Scientist: How does the starting design sit? It is an antibody Fv against chemosensory protein 5 isoform X1 from Apinae bees.

Target: LQPNDCKLTFDFSISIDDRPYVQKQLHCILDRGHCDVIGKKIKELLPEVLNNHCNRCTSRQIGIANTLIPFMQQNYPYEWQLILRRYKIMKYY

Starting design: VH: QVQLLQGGAGLLKPSETLSLTCAVYGGSISDYYWSWIRQPPGKGLEWIGEINPSGITSYNPSLESRISISVDTSKNQVFLRVRFVTAADTAVYFCSGLYMGLEEEEYSRIWGQGTMVTVSS VL: DIVMTQSPLSLPVTPGEPASISCRSSQSYSLGNSPGNPVWYLQKPGQAPHLLIYLDSRRASGVPGRFSGSGSGTDFTLKISRVEVEDVGVYYCMQLLVFSATFGQGTKLEIK

Colleague: H: and L: mark the heavy and light chains, each numbered sequentially; unprefixed residues are the target's. CDR-H3 lies against His27, Leu30, Arg32, Tyr78 and Leu82. CDR-H2 and CDR-L3 meet the helix around Arg85 and the loop after it. All structures and binding changes here are computed, not measured.

Scientist: Do H:Pro53Arg, H:Ser54Gly and H:Tyr107Leu together leave binding unchanged?

Colleague: No, predicted binding goes down. H:Pro53 rested on Arg86 and H:Ser54 hydrogen-bonded to its backbone, while H:Tyr107 had no regular contact. The mutant cannot be placed reliably, and no single change can be blamed.

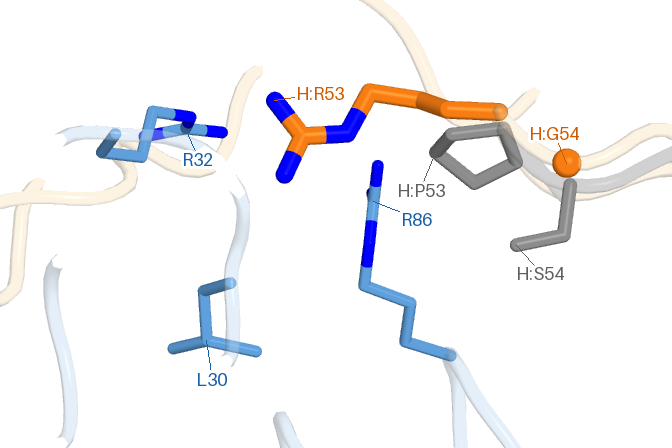
H:Pro53Arg and H:Ser54Gly overlaid on the earlier pose near Leu30, Arg32 and Arg86, with old side chains gray, new ones orange and target residues blue. Dashes in these pictures mark polar contacts in a single prediction; the text counts only contacts that most of the models share.

Scientist: Is the binder improved by L:Gly32Phe?

Colleague: It appears not; the prediction hardly moves. This CDR-L1 glycine grazed Gln73, and the ring only brushes Leu84, probably burying too little to matter.

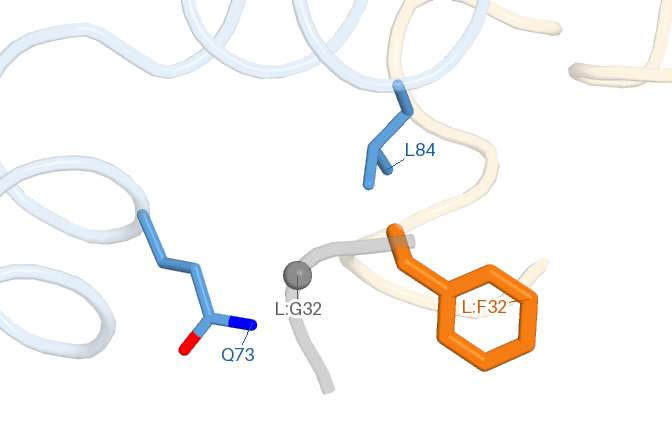
L:Gly32Phe with Gln73 and Leu84.

Scientist: Up, down, or flat: binding after L:Gly32Glu?

Colleague: Flat, as modelled, although glutamate reaches Lys88 and forms a salt bridge. Exposed charge pairs often gain little because water competes for both partners.

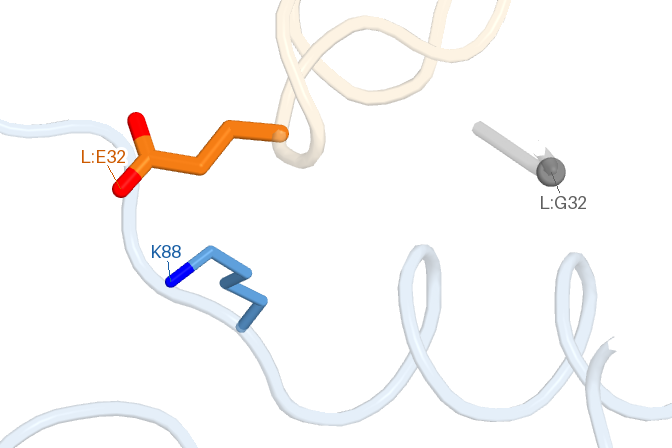
L:Gly32Glu with Lys88, the old binder overlaid on the new pose.

Scientist: Does H:Met100Ile leave binding unchanged?

Colleague: No, computed binding drops. This CDR-H3 methionine lay against Tyr78, Leu82 and Arg85. The new pose is uncertain, but branched isoleucine may fit poorly where a longer, flexible chain sat.

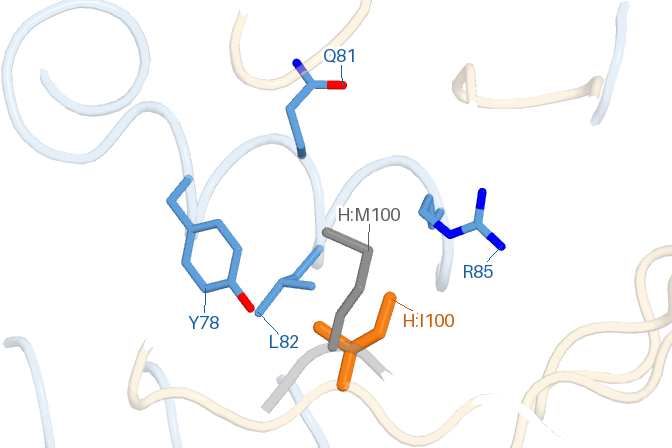
H:Met100Ile among Tyr78, Gln81, Leu82 and Arg85.

Scientist: Does H:Tyr107Ala improve it?

Colleague: It appears not; predicted binding worsens and the pose becomes doubtful. Contacts don't explain this, since the tyrosine had no lasting hold on the target. It may support CDR-H3's shape.

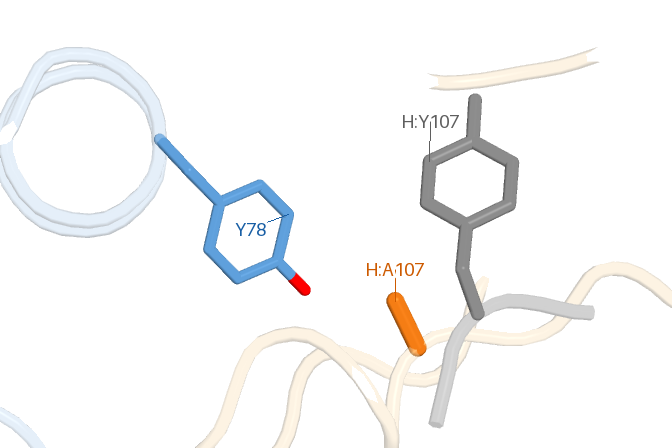
H:Tyr107Ala near Tyr78, overlaid on the earlier pose.

Scientist: Up, down, or flat after H:Ile56Glu, H:Gly101Val and L:Gly32Val?

Colleague: Down, by prediction, with no dependable pose. H:Ile56 nestled against Tyr87 and Ile89, a greasy patch likely to disfavor charge. H:Gly101 bonded to Tyr78 through its backbone, which valine could distort. L:Gly32 was peripheral, but the effects can't be separated.

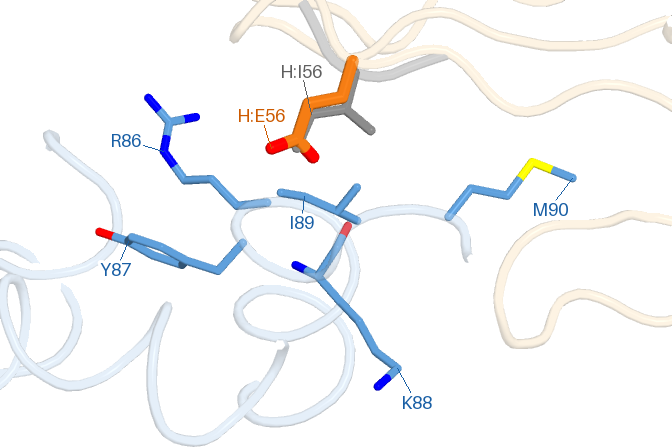
H:Ile56Glu beside Tyr87 and Ile89, overlaid on the earlier pose.

Scientist: Do H:Glu50Arg, L:Asn33Lys and L:Leu96Val leave binding unchanged?

Colleague: No, modelled binding falls, and placement is unclear. H:Glu50 skimmed Arg85, L:Leu96 leaned on it, and L:Asn33 had no regular partner. Charge reversal or lost packing beside Arg85 could be responsible.

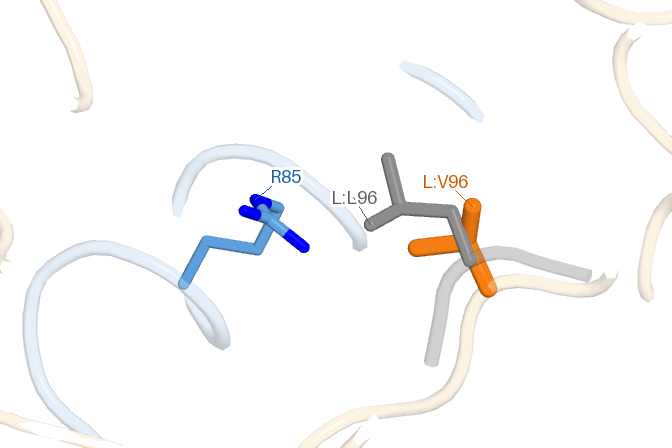
L:Leu96Val beside Arg85, overlaid on the earlier pose.

Scientist: Is the binder improved by L:Gly32Gln?

Colleague: It appears not; computed binding is about the same. Glutamine loses the faint touch on Gln73 and finds no lasting partner, suggesting a tolerant edge position.

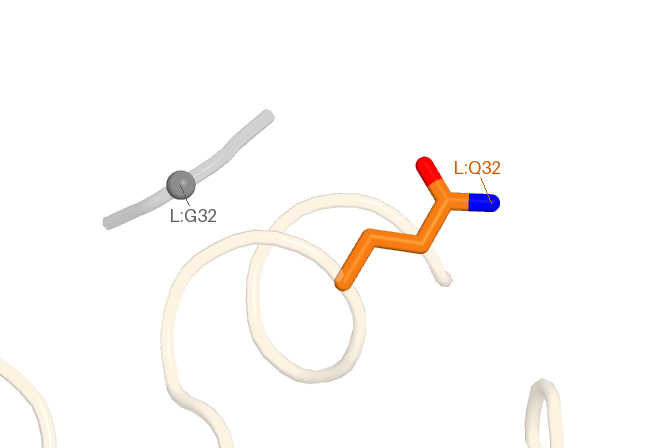
L:Gly32Gln, the old binder overlaid on the new pose, with no target residue close enough to draw.

Scientist: Up, down, or flat after H:Leu102Val?

Colleague: Down, the model says. This CDR-H3 leucine sat against His27, Leu30 and Arg32. Shorter valine may not reach them, though its pose is too uncertain to tell.

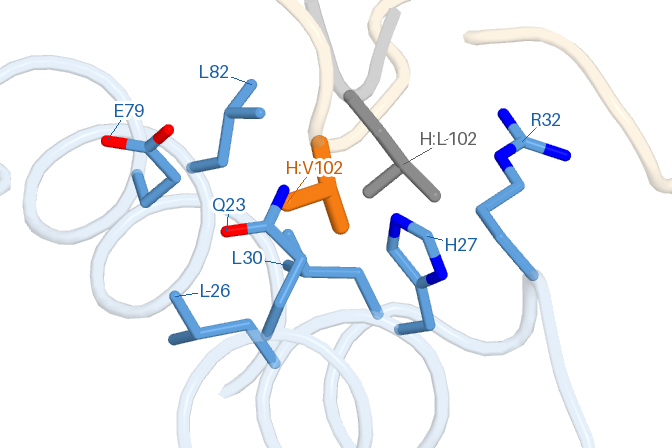
H:Leu102Val with target residues including His27, Leu30 and Arg32.

Scientist: Does L:Pro35Glu leave binding unchanged?

Colleague: Yes, roughly unchanged in the prediction. This CDR-L1 proline had no consistent contact, but the mutant's pose is unreliable, so the tie says little.

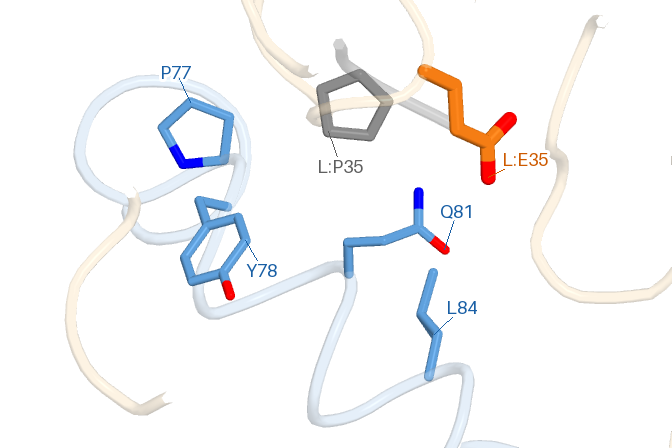
L:Pro35Glu near Pro77, Tyr78, Gln81 and Leu84, overlaid on the earlier pose.

Scientist: Do H:Ile56Leu, H:Tyr107Val and L:Leu96Val improve it?

Colleague: It appears not; expected binding worsens, without a trustworthy pose. The changes could disturb packing on Tyr87, Ile89 and Arg85. They also remove H:Tyr107, whose replacement by alanine was unfavorable alone, so the cause is unresolved.

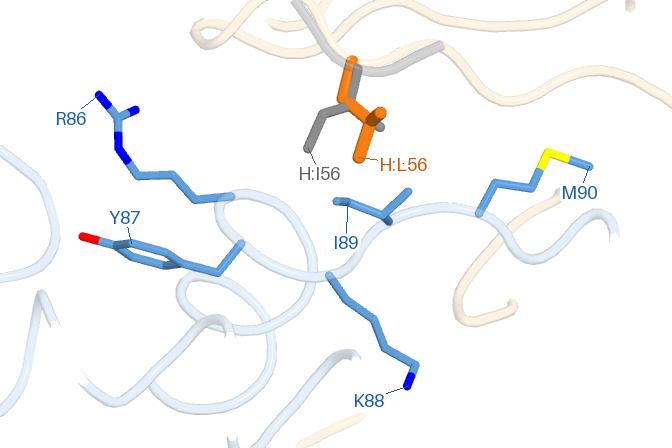
H:Ile56Leu beside Tyr87 and Ile89, overlaid on the earlier pose.

Scientist: Up, down, or flat after H:Thr57Tyr, L:Leu31Tyr and L:Gly32Ala?

Colleague: Flat, as computed. Neither tyrosine engages the target, just like the residues they replace. Alanine only grazes Gln73, Trp80, Gln81 and Leu84, and H:Pro61 picks up Tyr92. The starting design remains the running best.

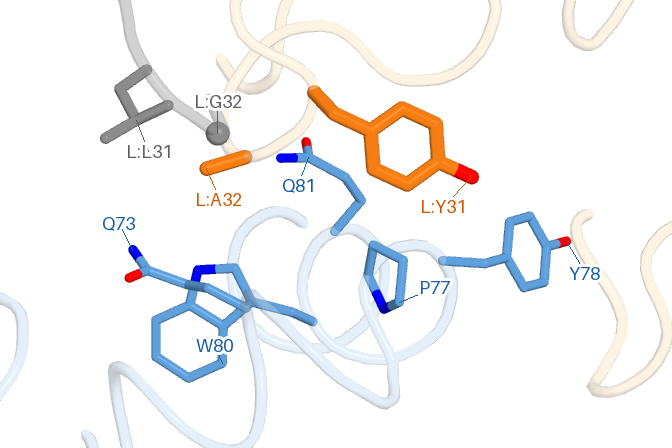
L:Leu31Tyr and L:Gly32Ala near Gln73, Trp80 and Gln81, the old binder overlaid on the new pose.

Scientist: Does L:Leu96His leave binding unchanged?

Colleague: No, predicted binding goes up, making this the running best. The CDR-L3 histidine still rests on Arg85 and adds a hydrogen bond to it from its own backbone, while L:Phe99 gains contact with Lys91. The ring may settle the loop more favorably against the arginine.

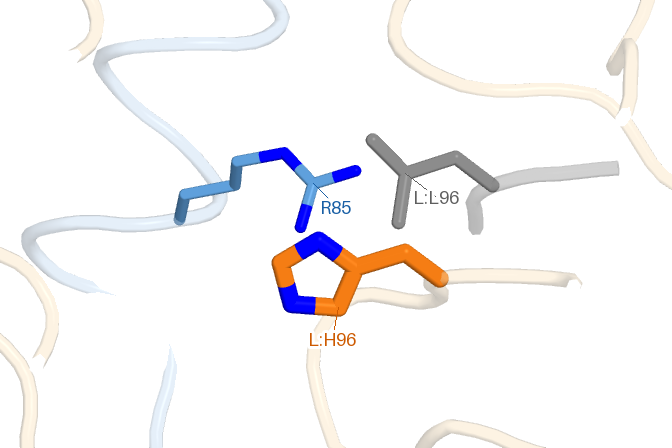
L:Leu96His beside Arg85.

Scientist: Is that design improved by L:Leu31Lys, L:Asn33Glu and L:His96Asn?

Colleague: It appears not; modelled binding worsens. In the running best, L:Leu31 meets Gln81, L:Asn33 meets Gln73, and L:His96 holds Arg85. All these contacts fade, as does L:Phe99's with Lys91, so the loss can't be pinned on one change.

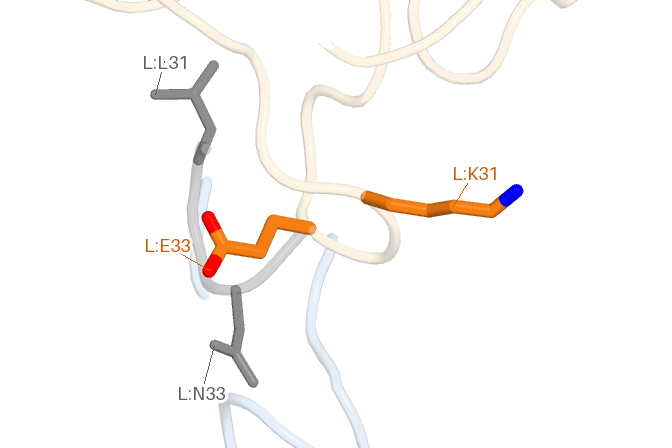
L:Leu31Lys and L:Asn33Glu, the old binder overlaid on the new pose, with no target residue close enough to draw.

Scientist: Up, down, or flat after L:Leu97Gly?

Colleague: Up, by prediction, so it joins L:His96 in the running best. The backbone hydrogen bond to Arg85 survives, and L:Phe99 lets go of Lys91. Contacts don't explain the gain; perhaps glycine relieves strain in CDR-L3.

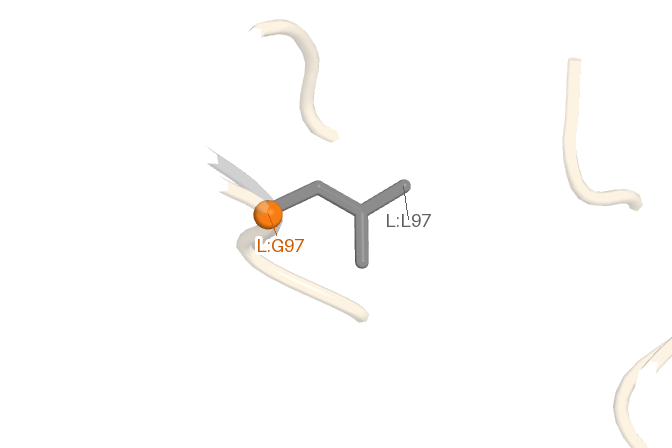
L:Leu97Gly, with no target residue close enough to draw.

Scientist: Do H:Ser54Arg, H:Glu104Pro and L:Ser34Leu leave binding unchanged?

Colleague: No, computed binding rises, and all three carry forward. H:Arg54 trades serine's hydrogen bond for packing on Arg86 and Tyr87, despite lying near the like-charged Lys43. H:Pro104 keeps the contact with Tyr78 and may stiffen CDR-H3. L:Leu34 covers Pro77 and Tyr78, where serine only brushed Pro77. Extra burial is a plausible reason, but no change earns the credit alone.

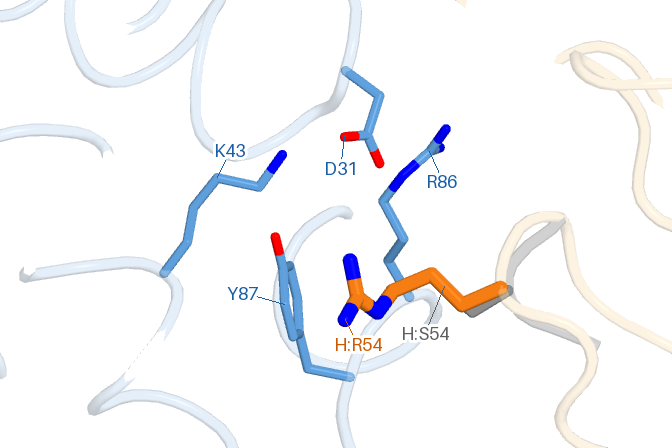
H:Ser54Arg with Asp31, Lys43, Arg86 and Tyr87.

Scientist: Is the binder improved by L:Leu34Arg?

Colleague: It appears not; predicted binding stays about level. Arginine keeps Pro77 but loses Tyr78, suggesting that this contact is dispensable here. Leucine stays.

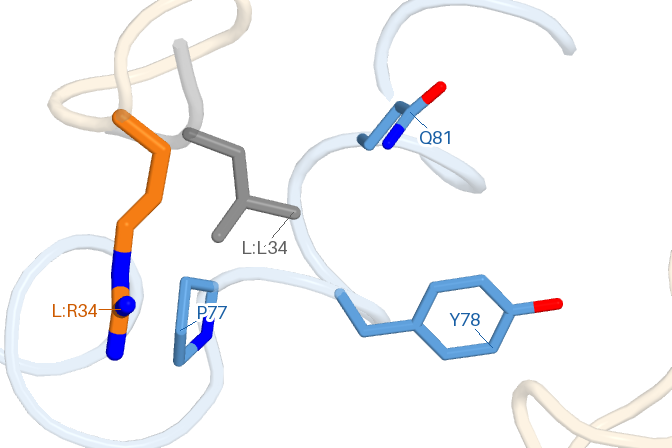
L:Leu34Arg near Pro77, Tyr78 and Gln81.

Scientist: Which design comes out best overall?

Colleague: The one carrying H:Ser54Arg, H:Glu104Pro, L:Ser34Leu, L:Leu96His and L:Leu97Gly. It is predicted to bind far better than the start, with moderate confidence in its interface.

Final design: VH: QVQLLQGGAGLLKPSETLSLTCAVYGGSISDYYWSWIRQPPGKGLEWIGEINPRGITSYNPSLESRISISVDTSKNQVFLRVRFVTAADTAVYFCSGLYMGLEPEEYSRIWGQGTMVTVSS VL: DIVMTQSPLSLPVTPGEPASISCRSSQSYSLGNLPGNPVWYLQKPGQAPHLLIYLDSRRASGVPGRFSGSGSGTDFTLKISRVEVEDVGVYYCMQHGVFSATFGQGTKLEIK

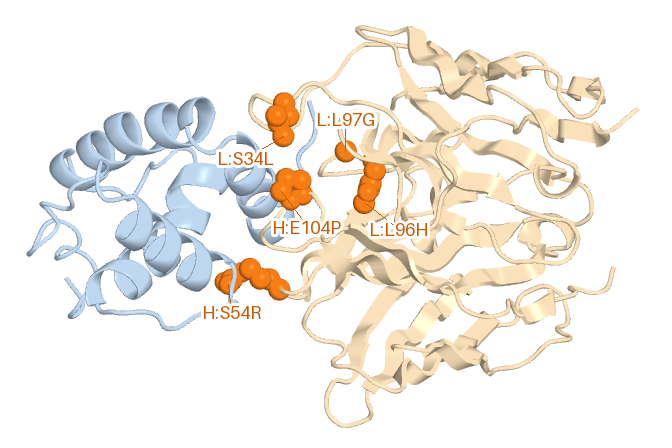
The whole final complex, with the target pale blue, the binder pale orange and side chains that differ from the start as orange spheres.

Scientist: What does this target want from a binder?

Colleague: The predictions favor surrounding Arg85, with H:Tyr33, H:Met100 and L:Val98 packed against it and backbone hydrogen bonds from histidine at L:96 and glycine at L:97. They favor long, unbranched methionine at H:100, leucine at H:102 for His27, Leu30 and Arg32, and tyrosine at H:107, perhaps as loop support.

The modelled interface also sets hydrophobic side chains against Tyr87 and the following loop, through H:Ile56 and L:Phe99, while H:Tyr99 bonds to Arg32 and H:Gly101 to Tyr78. H:Arg54, H:Pro104 and L:Leu34 are favored as a set, though L:34 also accepts arginine.

The predictions argue against branching near the backbone at H:100 or H:102 and against trimming H:Tyr107. They offer little reward for adding bulk or charge at L:32, even when a salt bridge forms.